The binder covers a patch of a SnoaL-like polyketide cyclase from Pseudomonadota, made up of an alanine-rich helix, the loops and strand beside it, and the edges of neighbouring helices. It is a 120-residue nanobody, and both chains are numbered sequentially, with no antibody scheme. All structures and outcomes here are computed, and none is confirmed by experiment.

Target: MSDNANIQLARRWFEDVWNRRHDATVHELLHAEAVGHLEGADVHGVNEFLAARAALLGAFPDLRVTLESVIGQGDDVVVRWSATATHRGADLGLAPSNRAVGFRGISWFRFADGRIVEGWDAWNQGGLLASLQAVA

Starting binder, the first baseline: DVQLVESGGGLVQPGGSLRLSCAASGDDIRVVSAGWYRQAPGKQRELVATIGFFNEINYADSVKGRFTISRDNAKNTVYLQMNSLRPEDTAVYYCNARVLTDTDDKENYWGQGTLVTVSS

Modelled complex:
């Protein structure tokens, strides 16, 4: 039963936090001492996660995430996702290009007592940013 | 109610080193990105270095290889390690940070500056 419960929490995380931008879900699902191993930075706790999300959404305000597959075992859930966005903001250090982009990744969540205690993201953030910097 | 406080400036001989710090304070504060700028007497403020949330680092050509920007998110603090200092590095150094002040707003803040003097 915990596998199914944790899978539903991971689905809710992406929908509420990344697609709907519901900050209350961050406070509810993220352990106060959680560690997120994001591409390019570790984040500790709610406030650091919110700053990381603000940086990404500040570059890609229309970001939408689609869950392609969700697999769970015990306290672990792994999500294979894809995303679409438009580069309309400058928060990642690049002037807005207005280019439509798509990318994909995998996120690993470790749960304890219905909360995320640790997470790992793997996606080609560096390649995306380099492509937006290059003229083609 | 965010404040940025620079420290670490001073008088140093050519070839010396200084480490500048910029501490952000305030309620529920979250630094998204930050940078160091400098202004010499009679000159325009110029960019020295920037650092994004995901360590997107840029340096002015005049400081590449000598200066290193870094950040400590737990302390809401940004650093500038300045090595191999030259008289032309003499300036007031300012911290700028883009700060998320609550869940909805990002604002730019400037510190009051810290003086660096490089002379023999």
């Amino acid at each position: 039963m915990s596998d199914n419960a944790n899978i539903q929490l991971a689905r809710r995380w992406f929908e509420d936090v990344w697609n709907r931008r519901h900050d209350a879900t961050v406070h509810e699902l993220l352990h106060a001492e959680a560690v997120g191993h994001l591409e390019g930075a570790d984040v500790h706790g709610v406030n650091e996660f919110l700053a990381a999300r603000a940086a990404l959404l500040g570059a890609f305000p229309d970001l939408r995430v689609t869950l392609e597959s969700v697999i769970g075992q015990g306290d672990d859930v792994v999500v294979r996702w894809s995303a679409t966005a438009t580069h309309r903001g400058a928060d990642l250090g690049l002037a807005p290009s207005n280019r439509a982009v798509g990318f994909r990744g995998i996120s690993w969540f470790r749960f304890a007592d219905g909360r995320i205690v640790e997470g790992w993201d793997a996606w080609n953030q560096g390649g995306l940013l380099a492509s937006l910097q290059a003229v083609a | 109610d965010v404040q940025l406080v620079e420290s670490g400036g001073g008088l140093v001989q050519p070839g010396g080193s200084l480490r500048l710090s910029c501490a952000a304070s305030g309620d529920d504060i979250r630094v998204v990105s930050a940078g160091w700028y400098r202004q010499a007497p009679g000159k325009q403020r110029e960019l020295v270095a920037t650092i994004g949330f995901f360590n997107e680092i840029n340096y002015a050509d005049s400081v590449k290889g000598r200066f290193t920007i870094s950040r400590d998110n737990a302390k809401n603090t940004v650093y500038l390690q300045m090595n191999s200092l030259r008289p032309e590095d003499t300036a007031v150094y300012y911290c700028n940070a883009r700060v998320l002040t609550d869940t909805d707003d990002k604002e730019n803040y400037w510190g009051q500056g810290t003086l660096v003097t490089v002379s023999s």

## Trial 1: positions 55 and 100

N55->A removes a binder side chain that hydrogen-bonds to the backbone of target G40, and L100->R replaces one resting on target A54. The variant's predicted affinity is far lower than the baseline's. No reliable bound structure emerges, so contacts cannot explain the loss or assign it to either mutation.

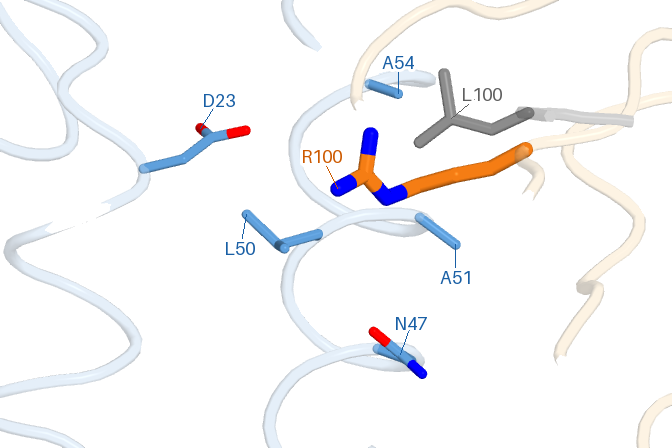
L100->R, with the old side chain gray, the new one orange, and target D23, N47, L50, A51 and A54 blue. Throughout, dashed lines are the polar contacts of just the one model drawn; the text follows the consensus of the predictions, so the two can differ.

## Trial 2: CDR2 and position 103

F53->V and F54->A shrink rings that touch target A41, V43 and the alanine-rich helix, and target L38, L56, L92 and Q125, respectively. E56->V and T103->S alter contacts with target L92 and D23. The modelled interaction is greatly weakened, and the binder's placement is uncertain. Lost aromatic bulk is a plausible cause, though not isolated here.

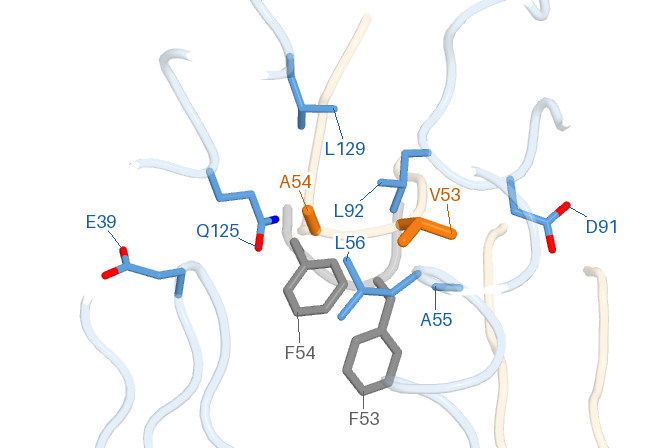
F54->A and F53->V, laid onto the earlier pose, near target A55, L56, L92 and Q125.

## Trial 3: leucines and an arginine

F53->L and F54->L make the same rings aliphatic. R30->L changes a residue lying along target N47, L50 and A51, and K106->R one salt-bridged to target D91. The target is predicted to find this a far looser partner. There is no dependable complex to inspect; hydrophobicity alone may not replace the rings, but the other mutations could also be responsible.

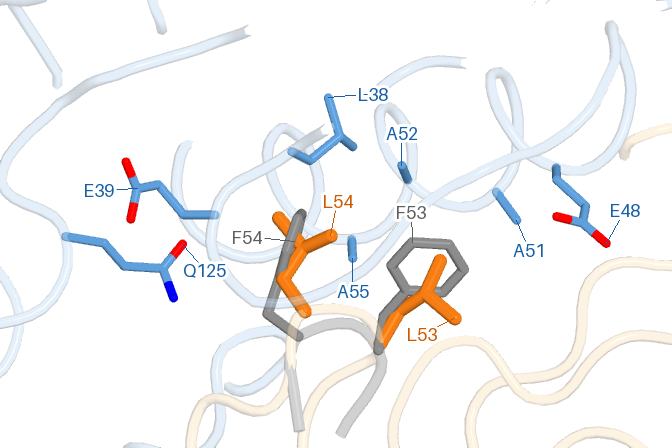
F54->L and F53->L near target L38, A51, A52, A55 and Q125.

## Trial 4: serine at 54

F54->S removes the ring lodged among target L38, G40, A52, L56, L92 and Q125. Applied alone, it yields a far looser binder in the prediction, with no settled placement. Serine probably leaves this largely hydrophobic pocket unfilled.

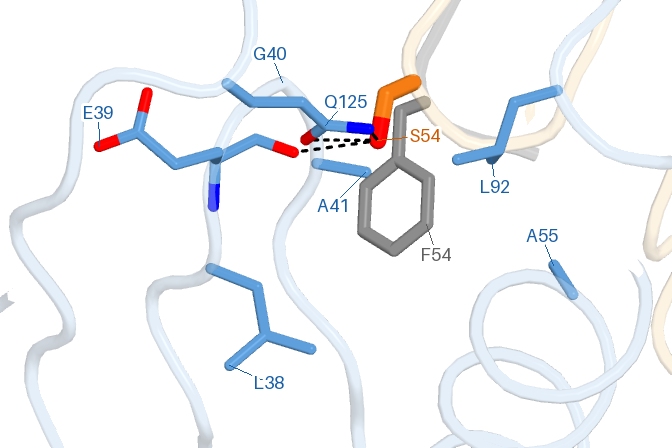
F54->S near target L38, G40, L92 and Q125.

## Trial 5: positions 56 and 106

E56->V replaces an acid lying against target L92. K106->L gives up a salt bridge to target D91 and a hydrogen bond to the target A54 backbone. Predicted affinity is higher, and both mutations enter the baseline.

Binder V56 meets target G93 and L94, while L106 only grazes the lysine's former partners. Valine plausibly suits this nonpolar stretch of loop better than glutamate, though either mutation may supply the gain.

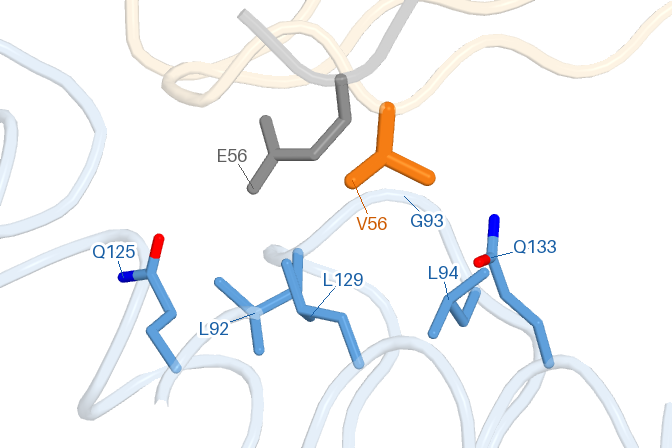
E56->V beside target L92, G93 and L94.

## Trial 6: all three CDRs

R30->S and F53->M change residues touching target N47 and target V43, A51 and A52, respectively. S33->N alters a marginal neighbour of target D91, and R98->P removes a salt bridge to that aspartate. The computed interaction is weakened.

Binder S30 hydrogen-bonds to target N47, and binder N33 to the target D91 backbone. The methionine stays on the helix but misses target V43, and the proline holds no contact. The new bonds apparently do not offset the losses.

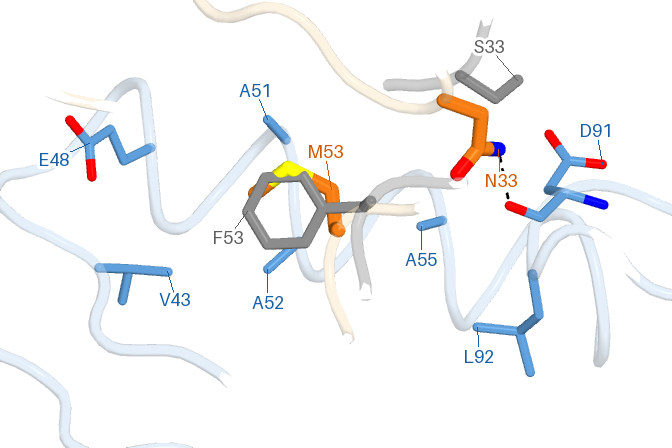
F53->M and S33->N near target V43, A51, A52 and D91.

## Trial 7: moving a CDR3 charge

T103->D changes a residue now lacking a stable contact, and D104->S removes an acid close to target D23. With both, the target is expected to find the binder a tighter partner, and they are carried forward.

Binder S104 hydrogen-bonds to target D23. Binder D103 touches target L50 and hydrogen-bonds to target H27, though it too sits near the charge of target D23. The added bonds may therefore matter more than any relief of repulsion.

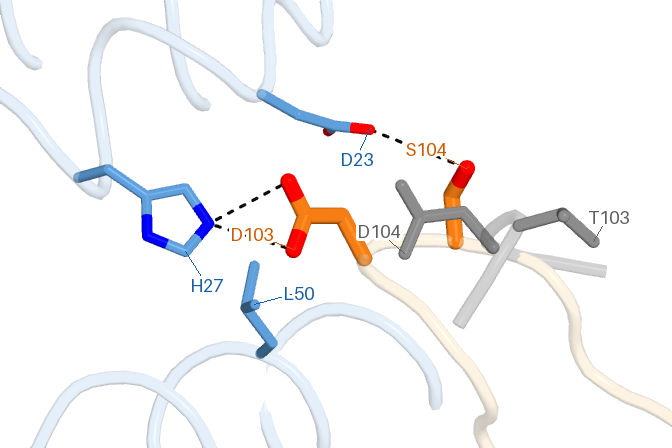
T103->D and D104->S near target D23, H27 and L50, with the old binder laid onto the new pose.

## Trial 8: positions 32, 103 and 104

V32->G removes a side chain touching target A51 and A55, while D103->Y and S104->R replace the new partners of target H27 and D23. Together they yield a far looser predicted binder.

Binder R104 forms a salt bridge with target D23, but neither the glycine nor the tyrosine keeps a lasting contact. One charge pair seems a poor trade for those losses.

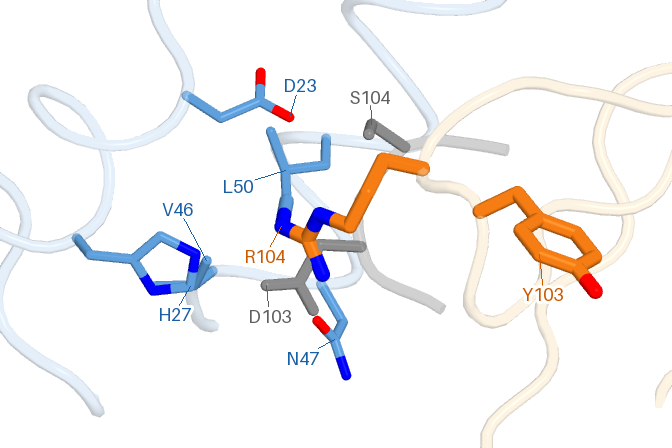
D103->Y and S104->R near target D23, H27 and L50, with the old binder laid onto the new pose.

## Trial 9: valine at 33

S33->V replaces a serine with no consistent target contact. Computed affinity rises above the baseline's, and the valine is kept. It rests against target D91, and binder V32 now reaches target A54, suggesting a snugger fit between the target's loop and helix.

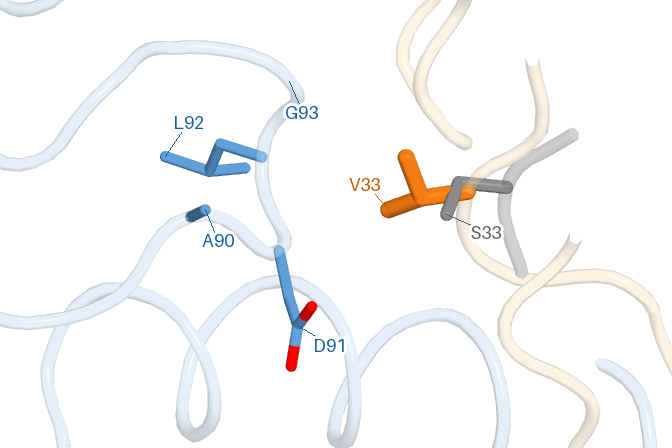
S33->V beside target A90, D91, L92 and G93.

## Trial 10: the periphery

D28->G changes a residue that only brushes target N47, while I29->S, D102->S and N108->D change residues with no regular partner. The modelled interaction is strengthened, and all four join the baseline.

Only binder S29 gains a contact, with target E48, while contacts elsewhere with target A51 and G93 lapse. These changes do not explain the improvement.

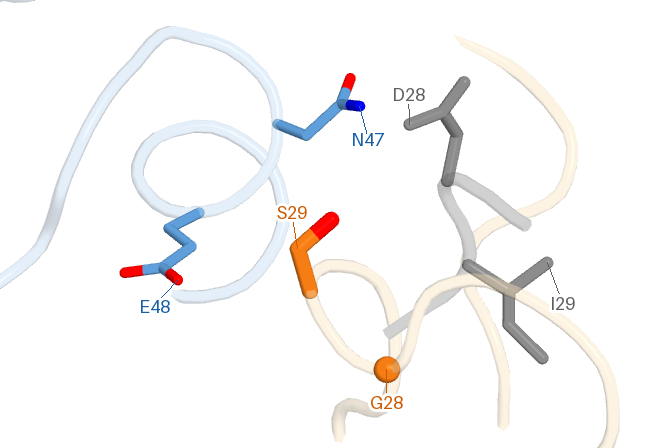
I29->S and D28->G near target N47 and E48, with the old binder laid onto the new pose.

## Trial 11: positions 31, 32 and 103

V31->F enlarges a residue skimming target A51, V32->E charges one lying on target A51, A54 and A55, and D103->L removes the hydrogen bond to target H27. The predicted result is a much looser partner that cannot be placed reliably. A charge against the alanines is a reasonable suspect, but it is not tested alone.

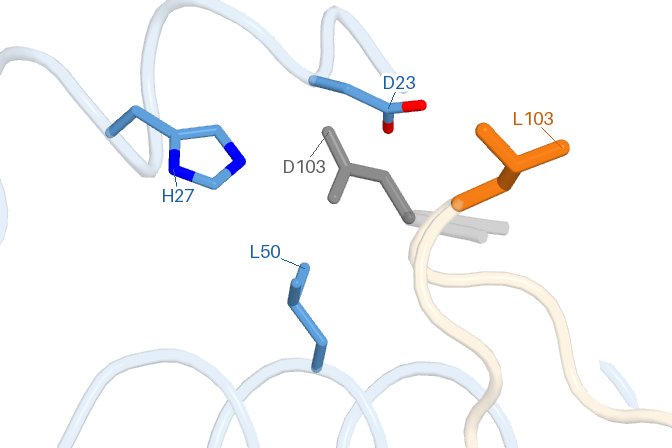
D103->L, laid onto the earlier pose, near target D23, H27 and L50.

## Trial 12: positions 31, 55 and 101

V31->I and N55->G change residues in faint contact with target A51 and G40, and T101->V one with no stable contact. They yield a tighter computed binder, which becomes the baseline.

None of the new residues engages the target steadily. Binder R30 trades a hydrogen bond to target N47 for contact with target E48 and A51, binder S29 leaves target E48, and binder F54 gains target Q125. The benefit may be indirect, through loop shape.

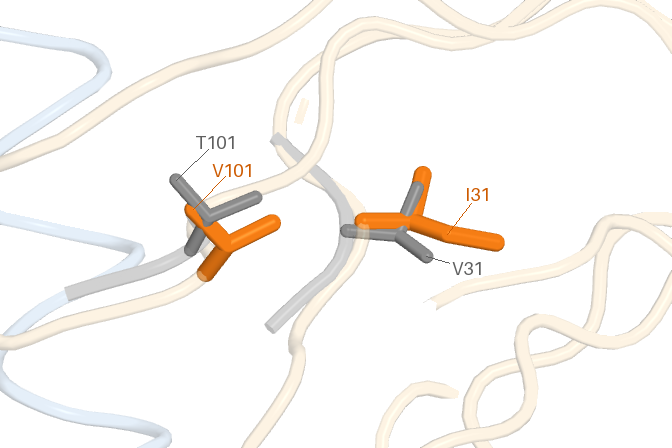
V31->I and T101->V, with no target residue close enough to draw.

## Trial 13: isoleucine at 33

V33->I extends a side chain that now only skirts target D91 and G93. Predicted affinity is about the same, so valine stays. Isoleucine lightly touches target A90, D91 and G93, and its extra carbon seems to add little.

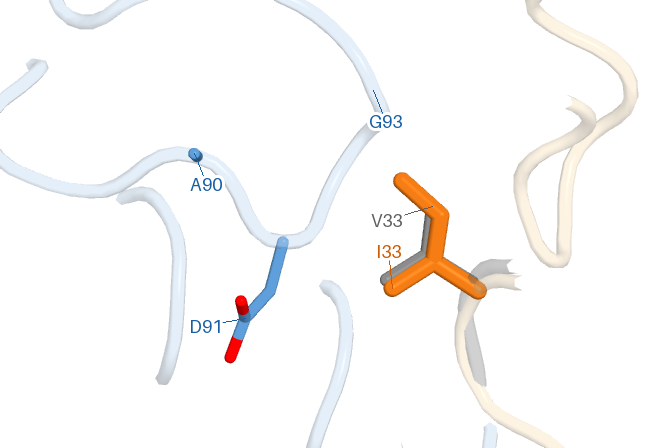
V33->I beside target A90, D91 and G93.

## Trial 14: two glycines

G28->P and G52->S replace glycines in glancing contact with target N47 and L92. The interaction is predicted to weaken.

Binder S52 hydrogen-bonds to the target L92 backbone, but binder F53 loses target A41, and binder R30 shifts from target E48 and A51 to a hydrogen bond with target N47. Either substitution might restrict a useful backbone conformation.

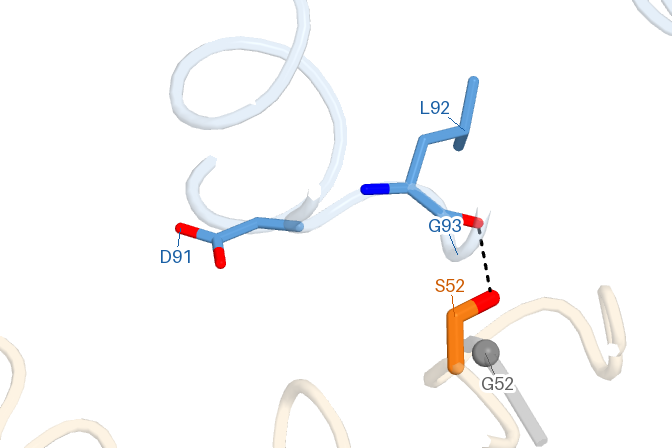
G52->S beside target D91, L92 and G93.

## Trial 15: tryptophan at 54

F54->W enlarges the ring in the pocket around target A52, L56, L92 and Q125. The target is expected to find this an essentially unchanged partner, and phenylalanine remains.

Binder W54 reaches target L38, E39 and W123 and hydrogen-bonds to the target A52 backbone, but gives up target G40, A41 and A55. The pocket appears to accept either large aromatic.

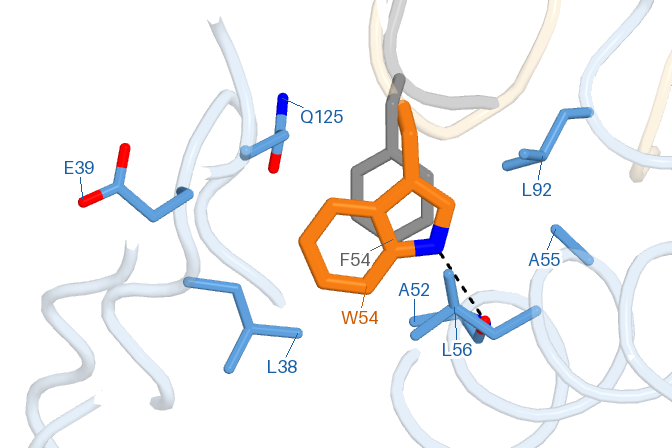
F54->W among target L38, E39, A52, L56, L92 and Q125.

## Trial 16: positions 30 and 106

R30->W replaces the arginine along target N47, E48 and A51, and L106->F the leucine on target A54. The pair yields a far looser modelled binder.

Both rings keep those partners, while binder V32 loses target A51. Lost positive charge near target E48 may contribute, but the contacts do not account for so large a drop.

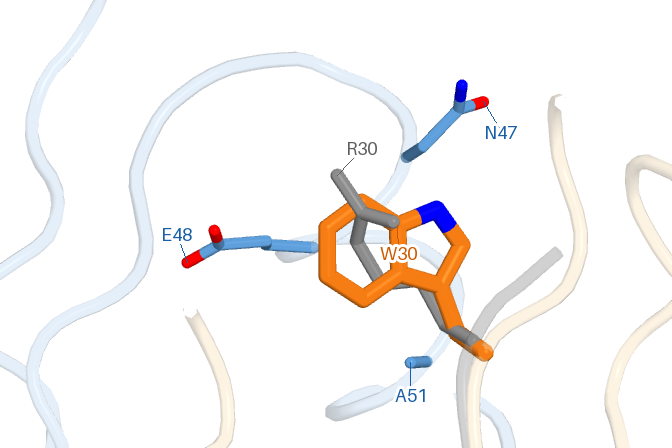
R30->W beside target N47, E48 and A51.

## Trial 17: positions 30 and 100

R30->K replaces the same arginine, and L100->F a leucine now touching target L50 and A51. Computed affinity is lower, and the baseline stands.

Binder K30 forms a salt bridge with target E48, and binder F100 spreads to target N47 and A54. However, binder V32 loses target A51 and binder F54 loses target A55, so the new contacts may come at the expense of central packing.

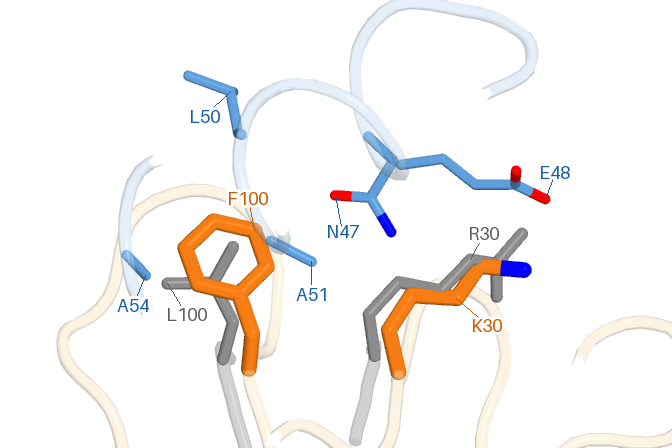
L100->F and R30->K near target N47, E48, L50, A51 and A54.

## What the predictions favor

The best design is the baseline from trial 12, which also carries the mutations of trials 5, 7, 9 and 10. Its interface is confidently modelled, and it is predicted to bind far better than the start.

Final binder: DVQLVESGGGLVQPGGSLRLSCAASGDGSRIVVAGWYRQAPGKQRELVATIGFFGVINYADSVKGRFTISRDNAKNTVYLQMNSLRPEDTAVYYCNARVLVSDSDLEDYWGQGTLVTVSS

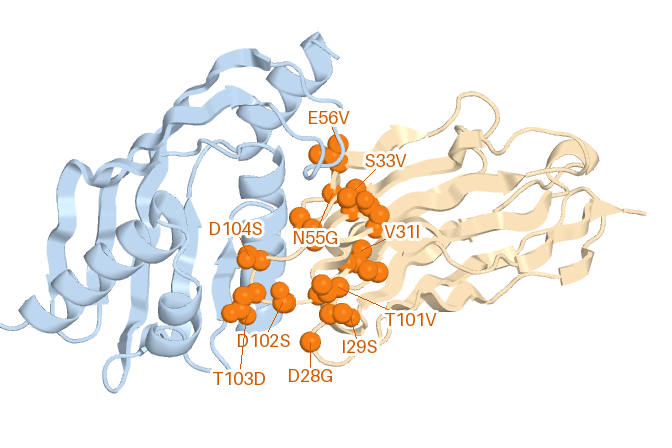
The final complex, with the target pale blue, the binder pale orange, and side chains that differ from the start as orange spheres.

The predictions most clearly favor a large aromatic, phenylalanine or tryptophan, at binder position 54, filling the pocket by target L56, L92 and Q125. A single mutation also supports valine over serine at binder position 33, near target D91, and isoleucine does about as well.

The remaining preferences come from grouped mutations and are less certain. Binder F53, V32, L100 and L106 cover the alanine-rich helix with nonpolar side chains, and binder V56 meets target L94 and L129. Polar residues suit the rim: binder R30 lies by target E48, binder R98 pairs with target D91, and binder N58, D103 and S104 hydrogen-bond to the target's G93 backbone, H27 and D23, respectively.

The predictions argue against shrinking the binder's CDR2 rings, putting charge at its positions 32 or 100, or adding aromatics at 30, 100, 103 or 106. They also suggest that a new hydrogen bond or salt bridge is seldom worth losing the close packing over the target's helix.